A binder for this site has to satisfy two kinds of surface at once. Part of the target's face is a strand region carrying acidic side chains, which call for positive charge, with small greasy patches between them. Beside it lies a short loop that is mostly uncharged and offers little to grip. A good partner must answer the charge without leaving the loop uncovered.

The target is a DUF6406 domain-containing protein from unclassified Streptomyces. The binder is a three-helix miniprotein of 74 residues. Every structure here is a model and every change in binding is a prediction; nothing was measured.

Target sequence: MTSEVRMRTGVPAAFGDIDFILAHVQVREGHAPLASFTVVADEEQDYDLVPGDTFLVRGETWVFDRVQDVPDRGRYVVLKHVE

Starting binder sequence: SMLQKYKLAFRKEVKVFEKYKPYVPPDIVKKLEEMLKELQPMLKELEKNFDPEEFGKFIALLMEHVSILNAALA

In the starting model, helix 1 of the binder does most of the work. Lys5 forms a salt bridge with target Asp19 and also touches Pro12, where Tyr6 joins it. Leu8 covers Ile21. Arg11 pairs with Glu44, while Lys12 pairs with Glu44 and Asp46, hydrogen-bonds to Thr38 and lies against Ile21. Val16 and Tyr20 sit near His24. From helix 3, Met63 meets Gly10 and Val66 meets Thr9.

Each mutant below is built from the current lead, at first this starting design, and replaces it only if it is predicted to bind better.

## Leu8→Met/Ala9→Gln

The predicted effect of Leu8→Met/Ala9→Gln on target engagement is a large reduction relative to the current lead. In the lead, Leu8 rests on target Ile21, and Ala9 sits at the edge of Gly10, Pro12 and Ile21. The mutant's complex is not modelled confidently, so its new contacts can't be read. One plausible inference is that the longer, polar Gln is hard to fit where a tiny Ala sat, but the two mutations are not separated.

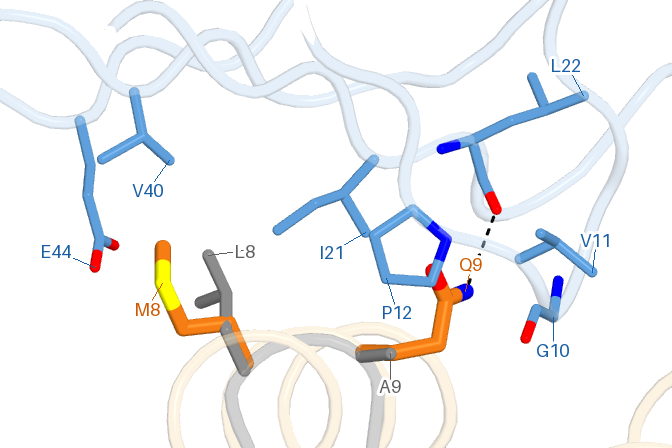
Leu8→Met and Ala9→Gln on the binder, old side chains gray and new ones orange, near target residues Gly10, Pro12 and Ile21 in blue. The close-ups each come from a single predicted structure, whose polar contacts are dashed; the text follows the consensus of the predictions, so the two can differ.

## Pro41→Lys

Scoring Pro41→Lys suggests poorer binding to the target, a plain loss rather than a large one. Pro41 lies in helix 2 and has no steady contact with the target in the lead, and the mutant has no reliable model to compare. The contacts therefore don't explain this result.

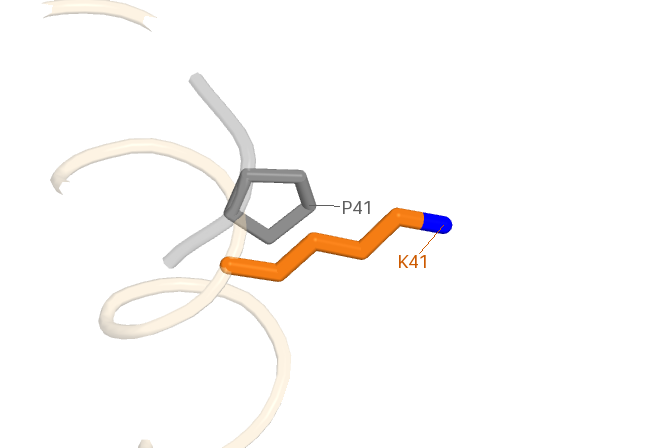
Pro41→Lys in helix 2 of the binder, with no target residue close enough to be drawn.

## Arg11→Gln/Lys12→Arg

Binding after Arg11→Gln/Lys12→Arg is predicted to be far worse than that of the current lead. Arg11 had a salt bridge with target Glu44; Lys12 had salt bridges with Glu44 and Asp46 as well as its contacts with Thr38 and Ile21. Gln has no charge to offer Glu44, which may contribute to the loss. Arg at position 12 keeps its charge, but its own effect can't be isolated here, and the new arrangement is too uncertain to interpret.

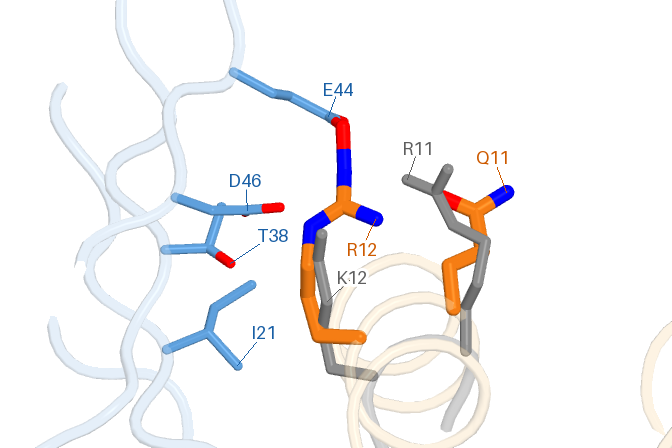
Arg11→Gln and Lys12→Arg on the binder, beside target residues Ile21, Thr38, Glu44 and Asp46.

## Lys12→His

The predicted effect of Lys12→His on binding is strongly detrimental. This mutation stands alone, so the loss belongs to position 12. Lys12 answers two acidic target residues, Glu44 and Asp46, while also bonding to Thr38. His is shorter and largely uncharged at neutral pH, so it probably answers that acidic pair less well. No dependable model of the mutant exists to show what His touches instead.

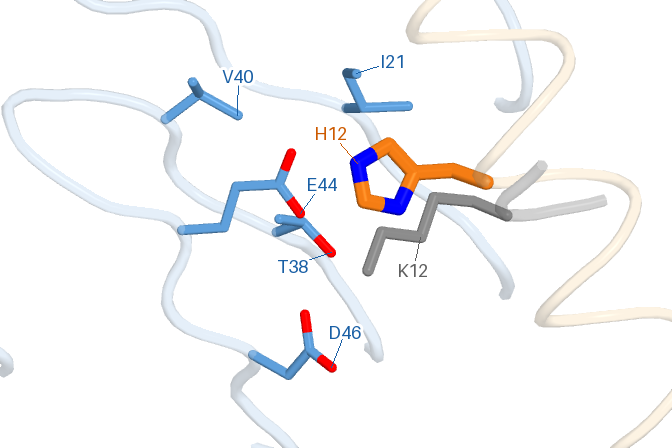
Lys12→His on the binder, facing target residues Thr38, Glu44 and Asp46.

## Lys12→Arg/Tyr20→Phe

When introduced into this binder, Lys12→Arg/Tyr20→Phe is predicted to impair binding severely. Lys12 holds the acidic pair and Thr38, while Tyr20, near the end of helix 1, lies against target His24. Both replacements look conservative: Arg keeps the positive charge and Phe keeps the aromatic ring, losing only the hydroxyl. The finer details of these side chains may matter, then, but the model is too unsure to say which mutation does the harm.

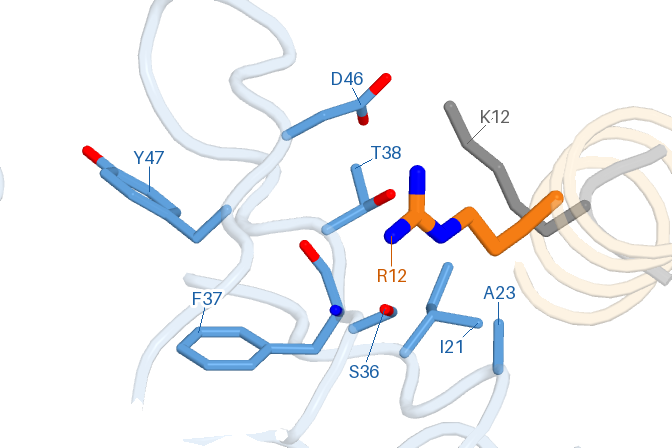
Lys12→Arg on the binder, near target residues Ile21, Thr38 and Asp46.

## Lys12→Tyr

If Lys12→Tyr is engineered into this binder, the target is predicted to find it a much looser partner. The old side chain pairs with Glu44 and Asp46, bonds to Thr38 and covers part of Ile21. Tyr could still offer a ring and a hydroxyl, but not a positive charge, and that is the likeliest reason for the loss. Its actual position in the mutant remains unresolved.

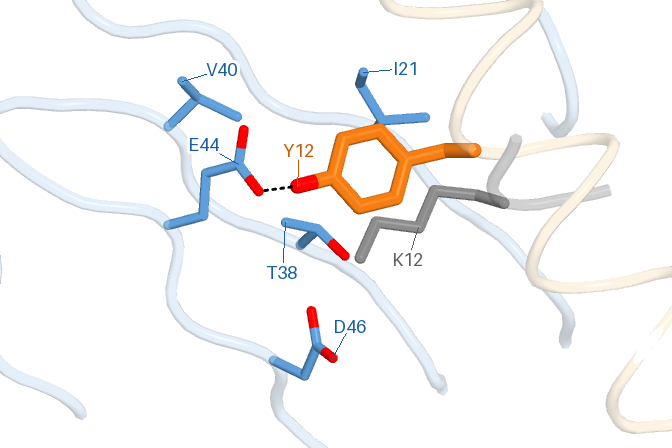
Lys12→Tyr on the binder, with target residues Ile21, Thr38, Glu44 and Asp46.

## Lys5→Arg/Lys12→His

The predicted effect of Lys5→Arg/Lys12→His on target engagement is a large reduction relative to the current lead. Lys5 bridges to target Asp19 and touches Pro12; Lys12 serves Glu44, Asp46 and Thr38. Lys12→His was already predicted to be very costly alone in this same lead, so it may account for the result by itself. Whether Arg5, which keeps its charge, helps or hurts can't be told, and no confident complex settles it.

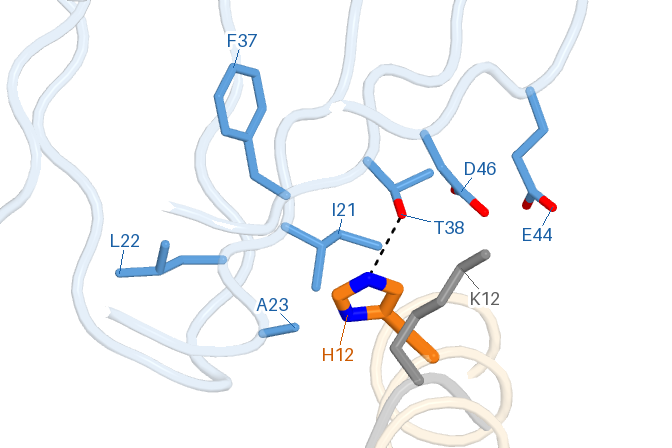
Lys12→His on the binder, here combined with Lys5→Arg, near target residues Thr38, Glu44 and Asp46.

## Arg11→Tyr/Lys12→Leu

Scoring Arg11→Tyr/Lys12→Leu suggests much poorer binding to the target. In the lead, Arg11 and Lys12 both pair with target Glu44, and Lys12 also reaches Asp46. The mutant puts two uncharged side chains there, which probably leaves those acids without partners. The two mutations come together, so their shares are unknown, and the new contacts can't be trusted.

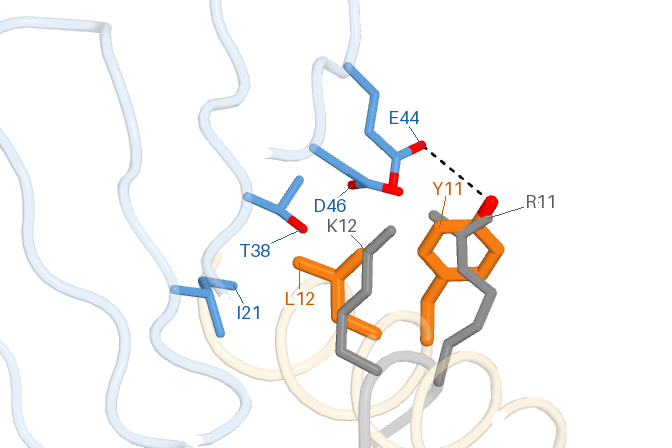
Arg11→Tyr and Lys12→Leu on the binder, opposite target residues Ile21, Thr38, Glu44 and Asp46.

## Lys5→Met

Binding after Lys5→Met is predicted to be far worse than that of the current lead. Lys5, near the start of helix 1, touches target Pro12 and makes a salt bridge with Asp19. Met is similar in length and could still suit Pro12, but it carries no charge, so losing the match with Asp19 is the natural suspect. The mutant's own contacts are not reliably modelled.

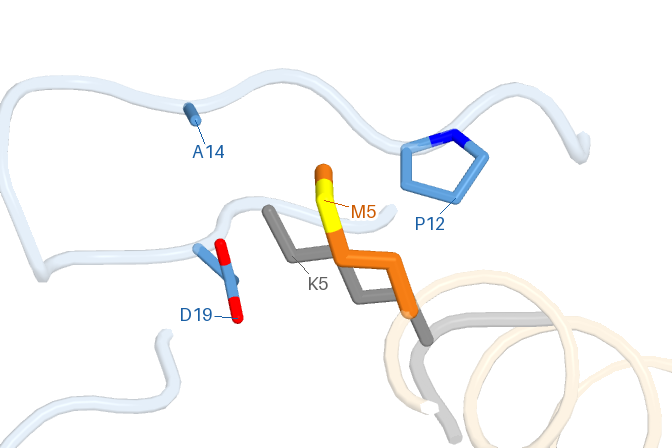
Lys5→Met on the binder, near target residues Pro12, Ala14 and Asp19.

## Leu62→Phe

The predicted effect of Leu62→Phe on binding is strongly favorable, and the mutation is carried forward. Leu62, in helix 3, had no steady contact with the target; Phe62 lies against Gly10. Around it, Ala9 now meets Ile21, Met63 reaches Val11 and Asn70 hydrogen-bonds to Thr9, while Lys12 gives up its contact with Ile21. The larger aromatic ring probably fills space beside the loop that Leu left open.

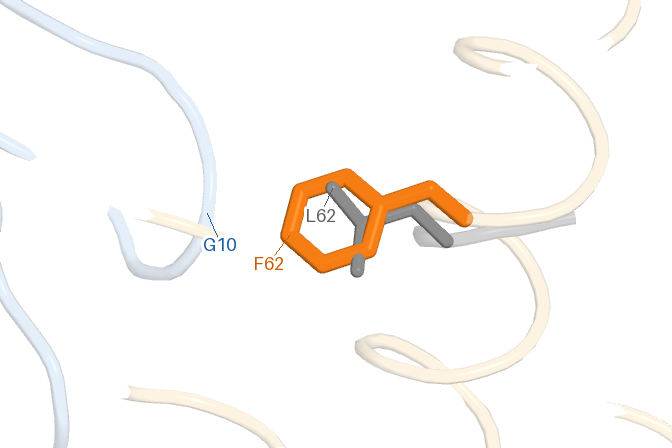
Leu62→Phe on the binder, against target residue Gly10.

## Glu13→Tyr/Asn70→Asp

When introduced into this binder, Glu13→Tyr/Asn70→Asp is predicted to improve binding, plainly though not dramatically, and both mutations join the lead. Glu13 had no steady contact; Tyr13 covers target Thr9. Asn70 gives up its hydrogen bond to Thr9, and Asp70 only skims His24. Elsewhere, Tyr6 reaches Val11, Ala9 meets Gly10 and Tyr20 meets Gln26, though Leu73 leaves His24. The added aromatic surface may help, but the two mutations are not separated.

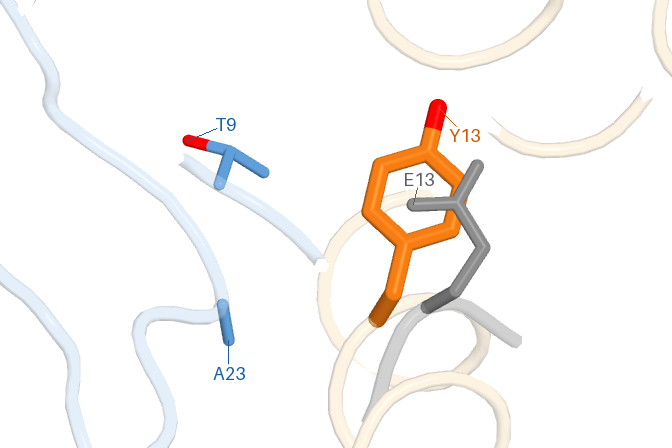
Glu13→Tyr on the binder, near target residues Thr9 and Ala23.

## Lys5→Glu

If Lys5→Glu is engineered into this binder, the target is predicted to find it a much looser partner. Glu5 still touches Pro12 and Asp19, as Lys5 did, so the contact area is not obviously lost. What changes is the charge: a salt bridge with Asp19 becomes two negative groups side by side. Repulsion between them is the likely reason.

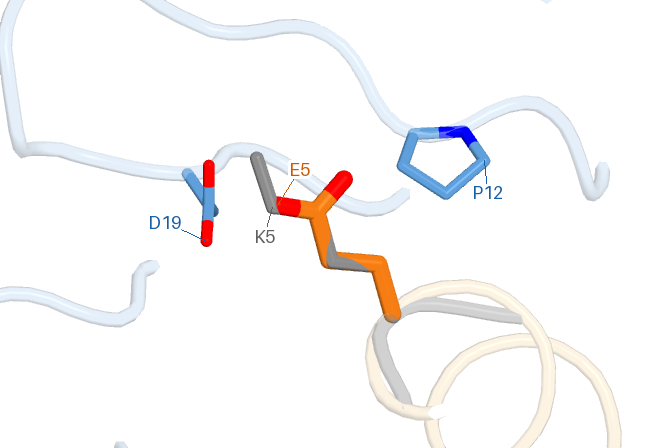
Lys5→Glu on the binder, beside target residues Pro12 and Asp19.

## Val66→Ala/Leu73→Ile

The predicted effect of Val66→Ala/Leu73→Ile on target engagement is a large reduction relative to the current lead. Ala66 still touches target Thr9, and Ile73 now sits more firmly on His24 than Leu73 did. The contact list thus looks no poorer. Ala is smaller than Val and may fill the space by Thr9 less well, but this is tentative, since both mutations were made at once.

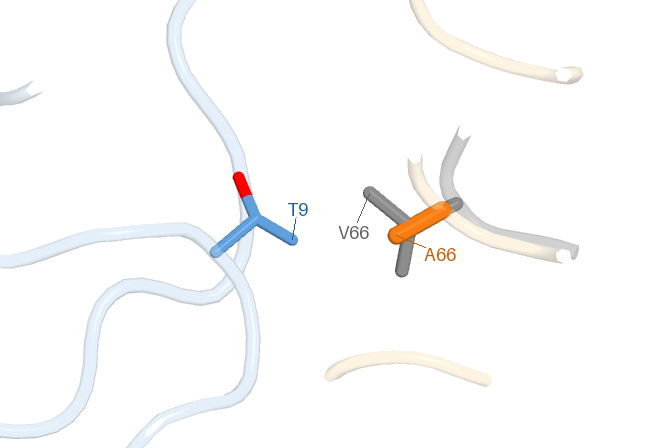
Val66→Ala on the binder, near target residue Thr9.

## Val66→Arg

Scoring Val66→Arg suggests much poorer binding to the target. Arg66 keeps the contact with Thr9 and even adds a hydrogen bond to it. Meanwhile Tyr6 and Met63 both lose Val11, and Tyr20 loses Gln26. A long, charged side chain probably fits poorly where the compact, greasy Val sat, and one new hydrogen bond does not make up for it.

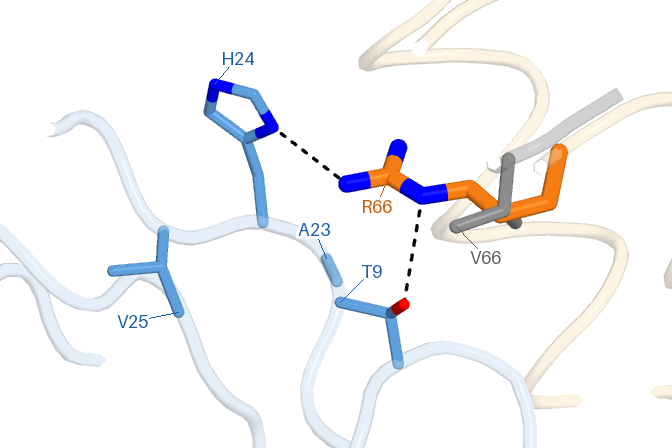
Val66→Arg on the binder, near target residues Thr9, Ala23, His24 and Val25.

## Ala9→His/Asp70→Gln

Binding after Ala9→His/Asp70→Gln is predicted to be far worse than that of the current lead. On paper the interface grows: His9 touches Thr9, Gly10, Val11 and Ile21 of the target and hydrogen-bonds to the backbone of Gly10 and Leu22. Tyr6 also bonds to the Gly10 backbone but loses Val11, while Gln70 merely grazes Thr9. Perhaps the bulkier His crowds a spot suited to Ala, though Gln70 could share the blame.

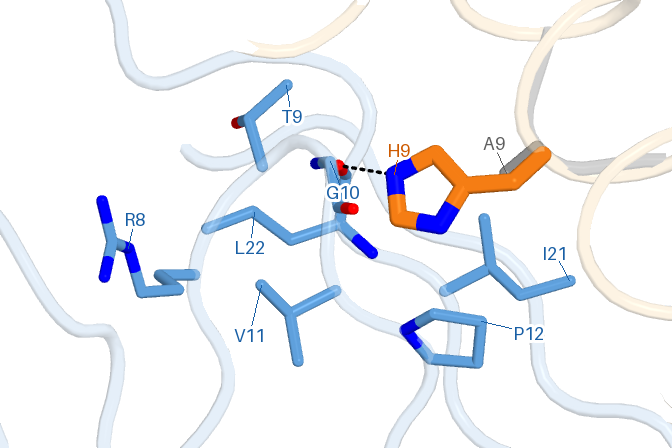
Ala9→His on the binder, among target residues Thr9, Gly10, Val11, Ile21 and Leu22.

## Tyr13→Val/Met63→Lys

The predicted effect of Tyr13→Val/Met63→Lys on binding is neutral, so the lead stays as it was. Tyr13 covered target Thr9, whereas Val13 only brushes Gly10 and Ala23. Met63 lay on Gly10 and Val11; Lys63 keeps just a light touch on Val11. Tyr6 also loses Val11 and Tyr20 loses Gln26, while Leu73 gains His24. The contacts alone would suggest a loss, and they don't explain why none is predicted.

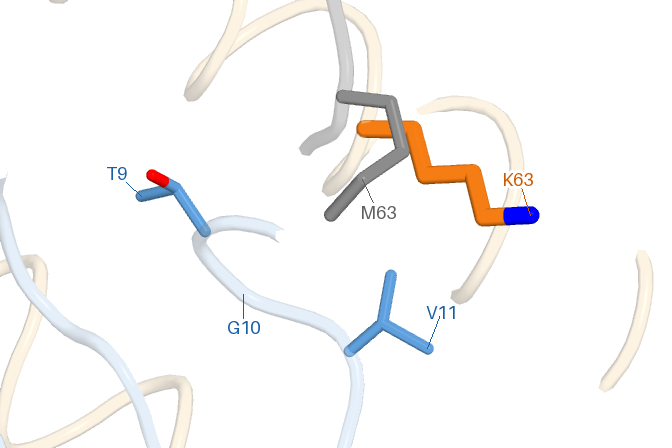
Met63→Lys on the binder, near target residues Thr9, Gly10 and Val11.

## Tyr6→His/Phe62→Leu

When introduced into this binder, Tyr6→His/Phe62→Leu is predicted to impair binding, plainly but not drastically. His6 still touches Val11 and Pro12, and Leu62 still touches Gly10. Ala9 gains Pro12 and Asp70 gains a hydrogen bond to His24, but Arg11 loses its salt bridge with Glu44 and Met63 loses Gly10. Both new side chains are smaller than the old, so they may cover the loop less fully; which matters more is unresolved.

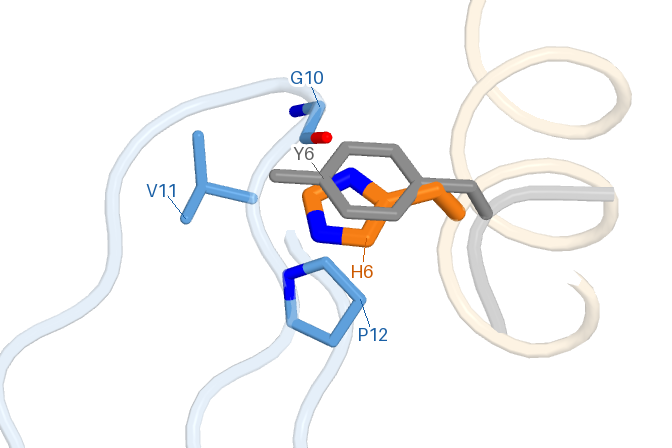
Tyr6→His on the binder, against target residues Gly10, Val11 and Pro12.

## The final lead

The best design overall carries Leu62→Phe, Glu13→Tyr and Asn70→Asp, and is predicted to bind far better than the starting design.

Final binder sequence: SMLQKYKLAFRKYVKVFEKYKPYVPPDIVKKLEEMLKELQPMLKELEKNFDPEEFGKFIALFMEHVSILDAALA

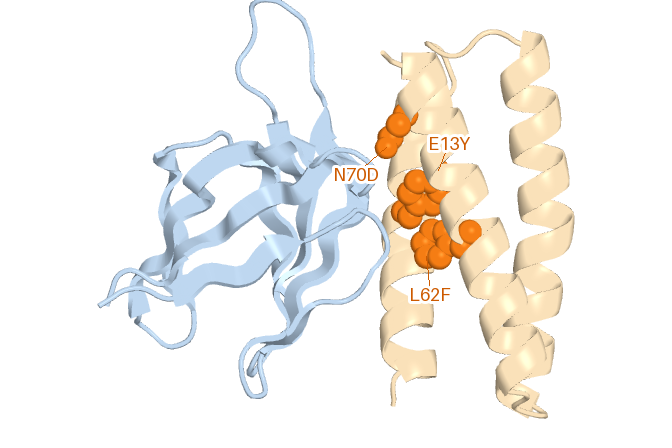
The whole modelled complex, target pale blue and binder pale orange, with the side chains that differ from the start as orange spheres.

## What this target wants from a binder

The predictions favor positive charge on helix 1, facing the target's acids. Position 5 should stay Lys opposite Asp19: an uncharged Met and a negative Glu are each predicted to be very costly, and Arg was never tested alone. Position 12 should also stay Lys, near Thr38, Glu44 and Asp46. His and Tyr each fail there on their own in the predictions; Arg and Leu appear only in losing pairs. Arg11 suits Glu44, but its replacements were always paired with changes at position 12, so the case for it is weaker.

Around the loop from Thr9 to Pro12, the predictions favor snug, mostly greasy cover. Phe62 is the clearest gain. Val66 looks best left compact, since Arg is predicted to do badly there and Ala did badly in a pair. Ala9 probably needs to remain small, although both larger replacements came with a second mutation. Tyr6 is worth keeping on similarly shared evidence.

Tyr13 and Met63 seem more forgiving, because changing both together is predicted to cost nothing. The benefit of Tyr13 and Asp70 is likewise known only for the pair.

What to avoid is negative charge near Asp19, loss of positive charge near Glu44 and Asp46, and bulk pushed into tight places. Extra contacts are a poor guide by themselves: His9 and Arg66 both added hydrogen bonds in mutants predicted to bind much worse.